Student: The target is a PepSY domain-containing protein from Alphaproteobacteria, possibly just one domain of it: MRNVLIAAAALGLLATPTMVQAQDPVTEEQAISIAERHGMVRLKDVDREDYGWEVEGWTADGREIEVEINHDGTVREIDIDDD

The starting antibody Fv, numbered sequentially along its heavy (H:) and light (L:) chains, is: VH: QVQLVQSGAEVKKPGSSVKVSCKASGGDFKYYTYGWVRQAPGQGLEWVGSVFAIINSPNYARKFQGRVTITADKSSNIAYMELTSLRFEDTAVYYCAREGDEDEGKKKMSLGLYMDVWGQGTTVTVSS VL: QSALTQPPSASGSPGQSVTISCTGTYNDFDPFYYVSWYQQHAGKVPKLMIFEDTNRASGVPDRFSGSKSGNTASLTVSGLQAEDEADYYCSSEDLAQKTDVFGGGTKLTVL

Co-folded model of the target and the binder:
Amino acid sequence: MRNVLIAAAALGLLATPTMVQAQDPVTEEQAISIAERHGMVRLKDVDREDYGWEVEGWTADGREIEVEINHDGTVREIDIDDD
Amino acid sequence: QVQLVQSGAEVKKPGSSVKVSCKASGGDFKYYTYGWVRQAPGQGLEWVGSVFAIINSPNYARKFQGRVTITADKSSNIAYMELTSLRFEDTAVYYCAREGDEDEGKKKMSLGLYMDVWGQGTTVTVSS
Amino acid sequence: QSALTQPPSASGSPGQSVTISCTGTYNDFDPFYYVSWYQQHAGKVPKLMIFEDTNRASGVPDRFSGSKSGNTASLTVSGLQAEDEADYYCSSEDLAQKTDVFGGGTKLTVL
């Protein structure tokens, strides 16, 4: 005779909400990827800063771009060289 | 002094695949782009593609799109090029090269693309 | 489709100057399409000679010089020496597409 386990499985599913994970600070790799999503096509330099990361590079038309990225991954500032 | 050491020669049949490795030593692997250039017997240099190692972001020559996969493994400092559906005309020496840093040892790249360090080459022969 | 066009051969006697051209046929060389030059002795791996149009790579003698004007880049070898006999390739980047191209190569013979 088989026991019915459906009620226990249903409770387990209801009791396991999607885990909210605390945000780790963005990594150097993640910061570079964020800069590429904002128009950087080639990396020049990347520096750790108190707020997060400063990523410098070039846009597709050869202008210098600087992307400042907070520890939470939000963009703090974007500056494109006007010559 | 960065050195690039490639895997050994390969003999392959038409329609098969080859995967060539390129191990970097003496530099900061992840901050560079690694290019792949081939040279068929008696022919000139032909760019195949490249990969920006830190984000594993490849770019391919249009001629090879759909047949080539270029990757970087930051944990081992190895770049790879895999070429599929091999043809007789794929017979060549395949070079890996590091792009863009005459100022050595820095994570800065130059705007211009140039290959300052070359591997020894890997001969791939496609034969029946 | 266009590659960079180089003459297939060039020659000179020891002590002379030789200039090798590299012409883009479909692209305008703008300030963001840098040209580099590579030397390859027979059976050897290529070696970077000139990068970013005019800069000599580390250890390259000053008798090698690069220039670019309009749609043509040039490599000049002055004071030609026997060891300069090699194949020479130009290369250029399409920054927007993140791709490279090589010229067809020039065989330099020292007479």

Tutor: Every structure and binding outcome here comes from computation, not measurement.

Student: How does changing H:phenylalanine 52 to arginine affect recognition of the target?

Tutor: Predicted recognition suffers. H:Phe52, in CDR-H2, rests against the target's Leu43, and a charged side chain is probably a poor substitute at that hydrophobic contact. The variant has no reliable pose to confirm this.

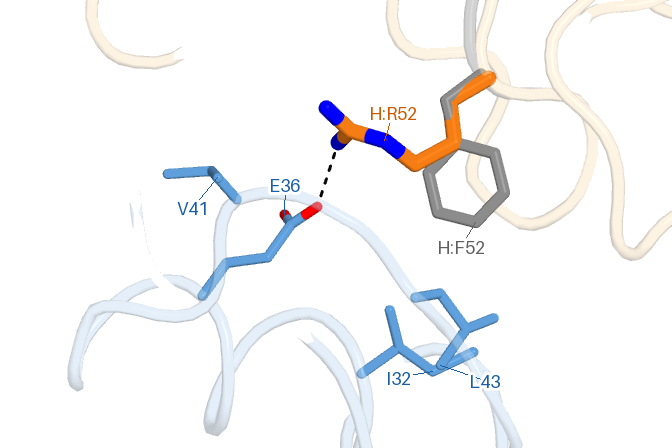
H:phenylalanine 52 to arginine near target Ile32, Glu36, Val41 and Leu43, with the old side chain gray, the new orange and the target's residues blue. Here and below, any dashes link polar atoms that lie close in one sampled model; only those that persist from model to model count as bonds in the text.

Student: What's the verdict on H:isoleucine 54 to leucine?

Tutor: Unfavorable, with much weaker predicted binding. H:Ile54, in the same loop, lies against Glu28 and Ile32 of a target helix. Leucine is equally large but branches farther from the backbone, so shape may matter, though the variant's placement is uncertain.

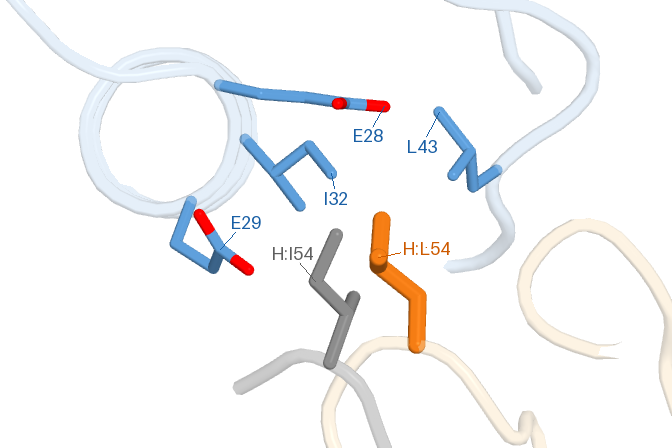
H:isoleucine 54 to leucine, with target Glu28, Glu29, Ile32 and Leu43.

Student: With H:isoleucine 54 to proline, binding matches the best design so far. True or false?

Tutor: False; it is predicted to be far worse, again without a dependable pose. Proline shortens the side chain's reach and constrains the backbone. Both replacements suggest that this spot on the helix suits isoleucine's particular shape.

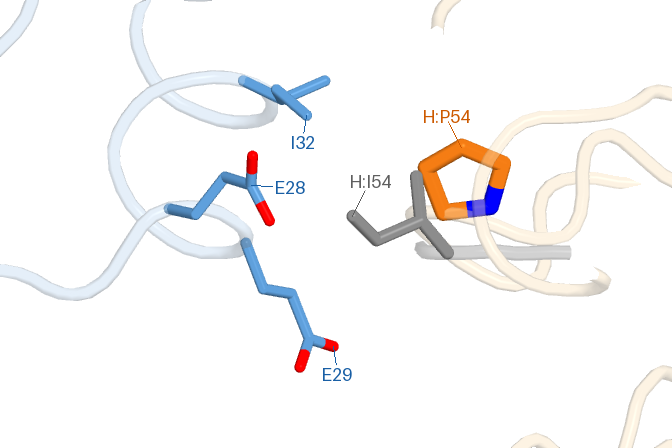
H:isoleucine 54 to proline, laid onto the earlier design's pose, with target Glu28, Glu29 and Ile32.

Student: What does H:lysine 107 to asparagine do to recognition?

Tutor: It declines in the prediction. H:Lys107, in CDR-H3, only grazes the target's Lys44 and Asp45. Losing a positive charge near an acidic stretch could matter, but the variant cannot be placed with confidence.

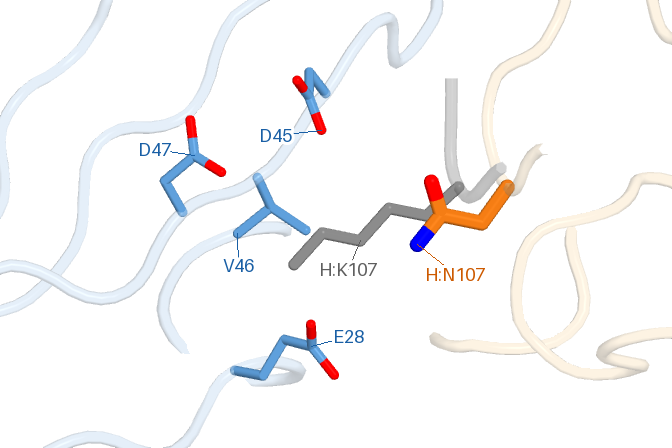
H:lysine 107 to asparagine, with target Glu28, Asp45, Val46 and Asp47.

Student: And the verdict on H:serine 57 to arginine?

Tutor: Favorable: stronger predicted binding. In CDR-H2, serine hardly reaches the target's Glu36, whereas the long, positive arginine forms a salt bridge with it. That apparently outweighs a lost contact between L:Leu95 and target Val41. The change is kept.

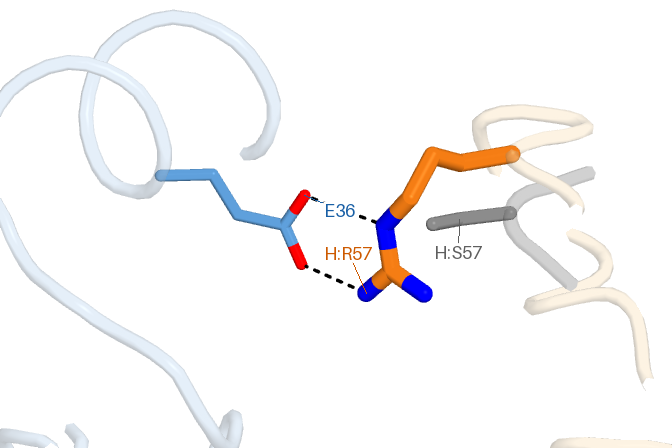
H:serine 57 to arginine, with target Glu36.

Student: Changing H:methionine 109 to leucine and H:glycine 112 to alanine together leaves binding about equal. True?

Tutor: True, as modelled. In CDR-H3, methionine brushed the target's Trp58, while leucine settles against its Leu43. Glycine's backbone hydrogen bond to target Arg42 fades to a light touch with alanine. A gain may offset a loss, but the effects cannot be separated. Neither change is kept.

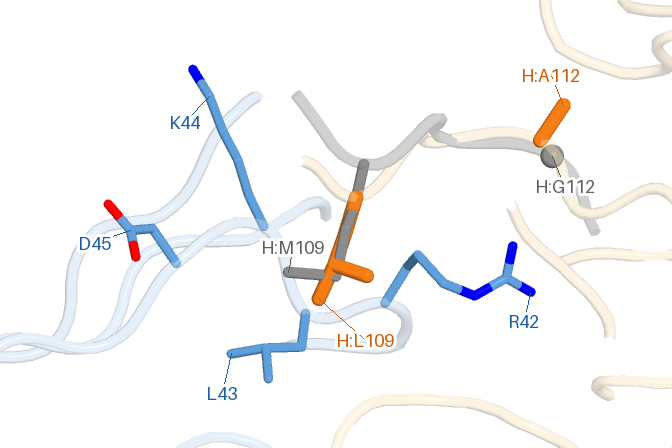
H:methionine 109 to leucine and H:glycine 112 to alanine, with target Arg42, Leu43, Lys44 and Asp45.

Student: How does recognition respond to L:lysine 98 to arginine?

Tutor: It is predicted to improve. This CDR-L3 lysine simply lay against the target's Val41. Arginine holds that contact, adds a salt bridge to target Glu36 and hydrogen-bonds to the backbone of Met40 and Val41, probably because its broad tip can serve several partners. L:Leu95 also gains contact with target Val41 and Arg42. This becomes the best design so far.

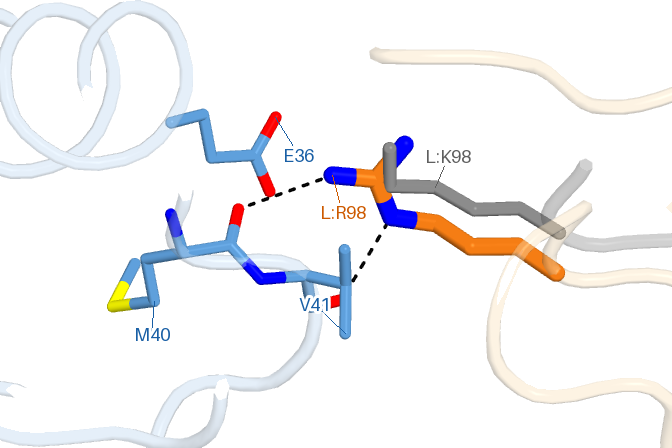
L:lysine 98 to arginine, with target Glu36, Met40 and Val41.

Student: What's the call on L:proline 31 to lysine?

Tutor: No real change in predicted binding. Neither residue makes lasting contact with the target from this CDR-L1 position, so proline stays for now.

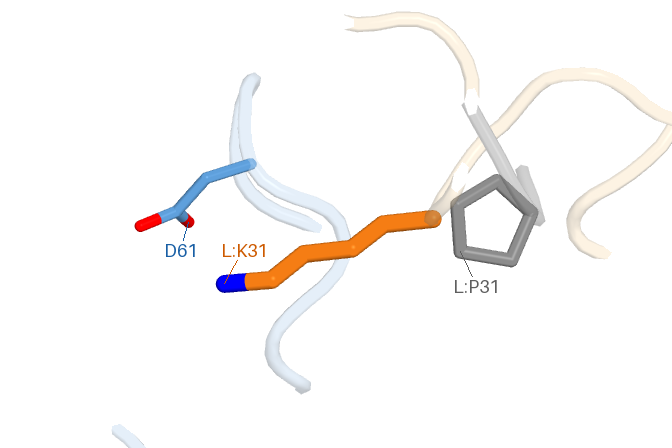
L:proline 31 to lysine, with target Asp61.

Student: L:arginine 98 to phenylalanine binds about as well as the best design so far. True or false?

Tutor: False; computed binding is far weaker. The ring still meets the target's Val41 but cannot supply the salt bridge or hydrogen bonds, and L:Leu95 loses its hold on target Val41 and Arg42. Bulk alone seems insufficient here.

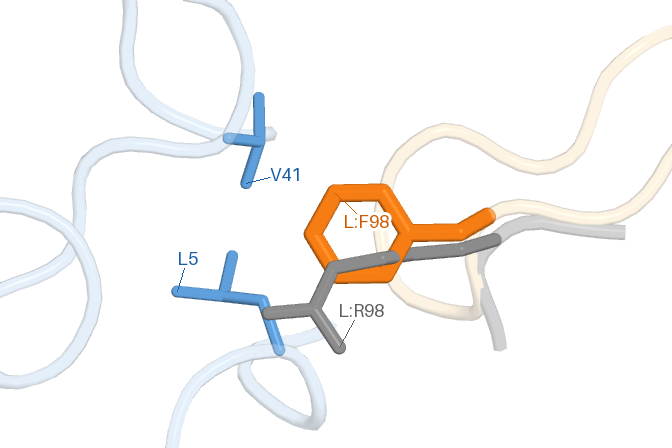
L:arginine 98 to phenylalanine, the old binder laid onto the new pose, with target Leu5 and Val41.

Student: What happens to recognition with H:isoleucine 55 to threonine plus L:phenylalanine 32 to tyrosine?

Tutor: It drops sharply in the prediction. H:Ile55, in CDR-H2, packs against the target's Glu29, Ile32 and Glu36; the smaller, polar threonine only skims that helix. In CDR-L1, tyrosine retains phenylalanine's contacts with target Asp61 and Gly62 and adds a hydrogen bond to the Asp61 backbone. Lost helix packing is the likelier cause, but neither change appears alone.

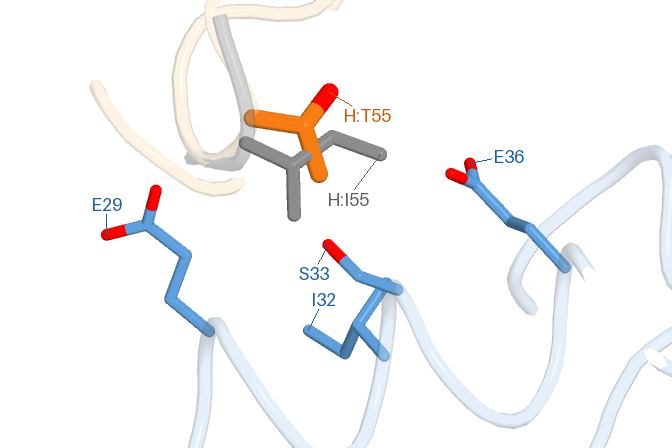
H:isoleucine 55 to threonine, with target Glu29, Ile32, Ser33 and Glu36.

Student: What's the verdict on L:leucine 95 to tryptophan?

Tutor: Weaker binding is expected. Like leucine, tryptophan at this CDR-L3 position contacts the target's Val41 and Arg42, and it also reaches Trp58. The contacts don't explain the decline, though the large ring may fit awkwardly.

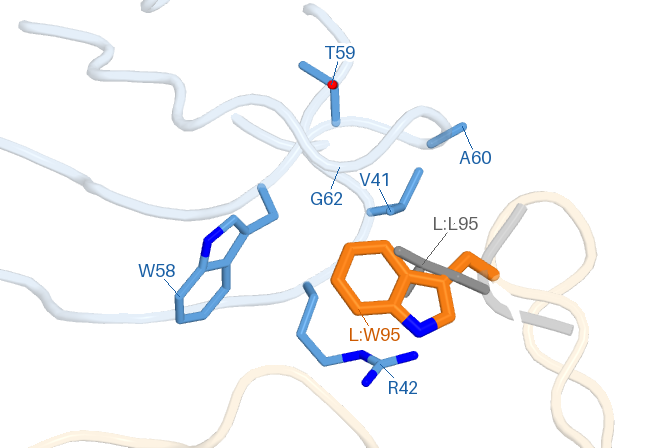
L:leucine 95 to tryptophan, with target Val41, Arg42, Trp58, Thr59, Ala60 and Gly62.

Student: H:leucine 111 to proline, paired with L:proline 31 to lysine, makes little difference. True?

Tutor: False; the variant is predicted to bind better. H:Pro111 preserves leucine's packing on target Trp58 and its backbone hydrogen bond to Arg42, while H:Lys108 now meets Trp58 too. L:Lys31 still has no steady contact and was neutral alone, which points to the proline, perhaps through stiffening CDR-H3. Both changes carry forward.

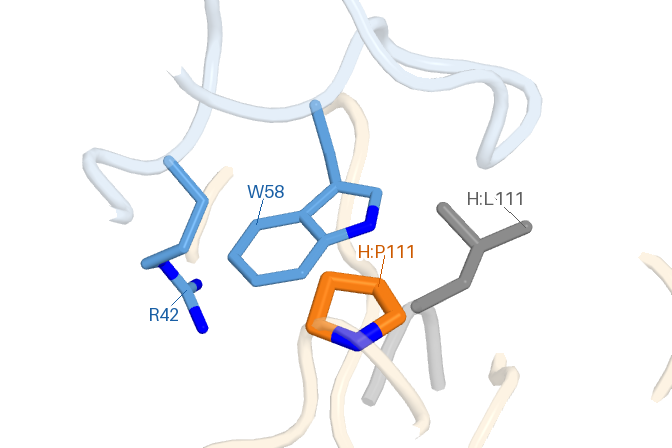
H:leucine 111 to proline, with target Arg42 and Trp58.

Student: How does taking H:arginine 57 back to serine affect recognition?

Tutor: Modelled recognition suffers badly. The salt bridge and packing with target Glu36 give way to a faint touch. H:Ile54 also loses target Glu29, and H:Lys108 loses Trp58, suggesting that the arginine steadies the wider interface.

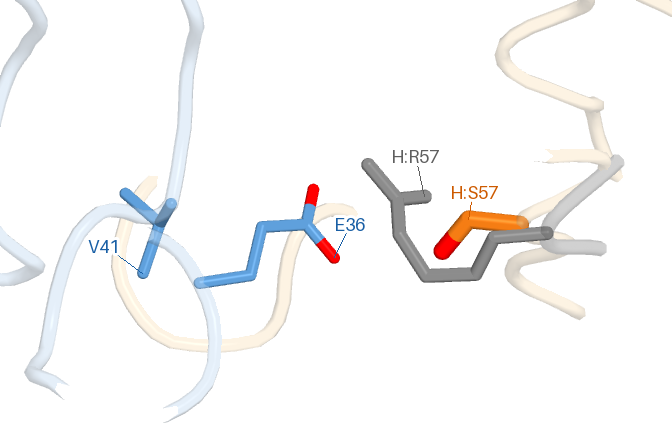
H:arginine 57 to serine, with target Glu36 and Val41.

Student: And the verdict on H:tyrosine 31 to serine?

Tutor: Much weaker predicted binding. This CDR-H1 tyrosine both lies against the target's Glu28 and hydrogen-bonds to it. Serine has a hydroxyl too, but is presumably too short, and makes no lasting contact.

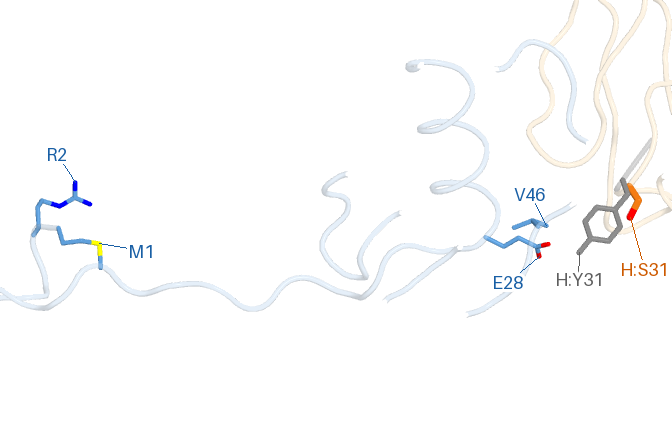
H:tyrosine 31 to serine, with target Met1, Arg2, Glu28 and Val46.

Student: H:glycine 112 to asparagine binds about like the best design so far. True or false?

Tutor: False; predicted binding is stronger. Both residues only graze the target's Arg42 in this design, so local contacts don't explain it. Elsewhere in CDR-H3, H:Lys106 gains a hydrogen bond to the backbone of target Val46, hinting at a shift in the loop. The change is kept.

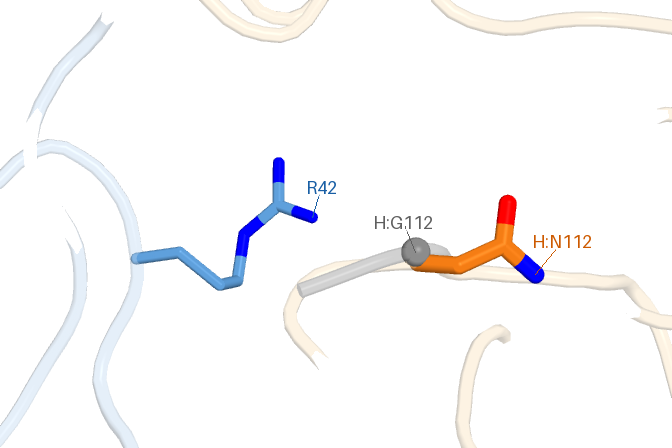
H:glycine 112 to asparagine, with target Arg42.

Student: Which design is best overall?

Tutor: That last variant, carrying H:Arg57, H:Pro111, H:Asn112, L:Lys31 and L:Arg98. It is predicted to bind far better than the start, with a confidently modelled interface. Its sequence is: VH: QVQLVQSGAEVKKPGSSVKVSCKASGGDFKYYTYGWVRQAPGQGLEWVGSVFAIINRPNYARKFQGRVTITADKSSNIAYMELTSLRFEDTAVYYCAREGDEDEGKKKMSPNLYMDVWGQGTTVTVSS VL: QSALTQPPSASGSPGQSVTISCTGTYNDFDKFYYVSWYQQHAGKVPKLMIFEDTNRASGVPDRFSGSKSGNTASLTVSGLQAEDEADYYCSSEDLAQRTDVFGGGTKLTVL

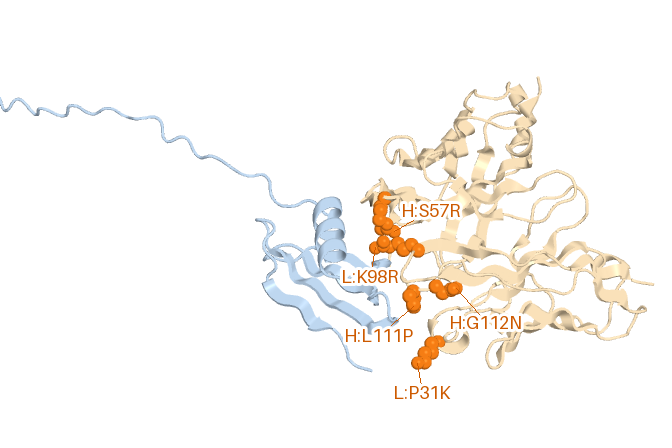
The final complex, target pale blue and binder pale orange, with side chains that differ from the start as orange spheres.

Student: So what does this target want from a binder?

Tutor: The predictions favor positive side chains that reach its acidic groups, above all H:Arg57 and L:Arg98 at target Glu36, the latter also bonding to the target's backbone. H:Lys30, H:Lys74 and H:Lys106 pair with target Glu28, Glu29 and Asp47, and L:Glu93 with Arg42, though none of those four is varied.

They also favor closely fitted packing: H:Tyr31 on target Glu28, H:Ile54 and probably H:Ile55 on the helix around Ile32, H:Phe52 on Leu43, and L:Leu95 on Val41 and Arg42. Along the target's strands, CDR-H3 does best with H:Lys107, H:Pro111 and H:Asn112, the last two perhaps shaping the loop.

They argue against shortening H:Tyr31 or H:Arg57, putting a charge at H:Phe52, reshaping H:Ile54, neutralizing H:Lys107, and placing bulky aromatic rings at L:Leu95 or L:Arg98.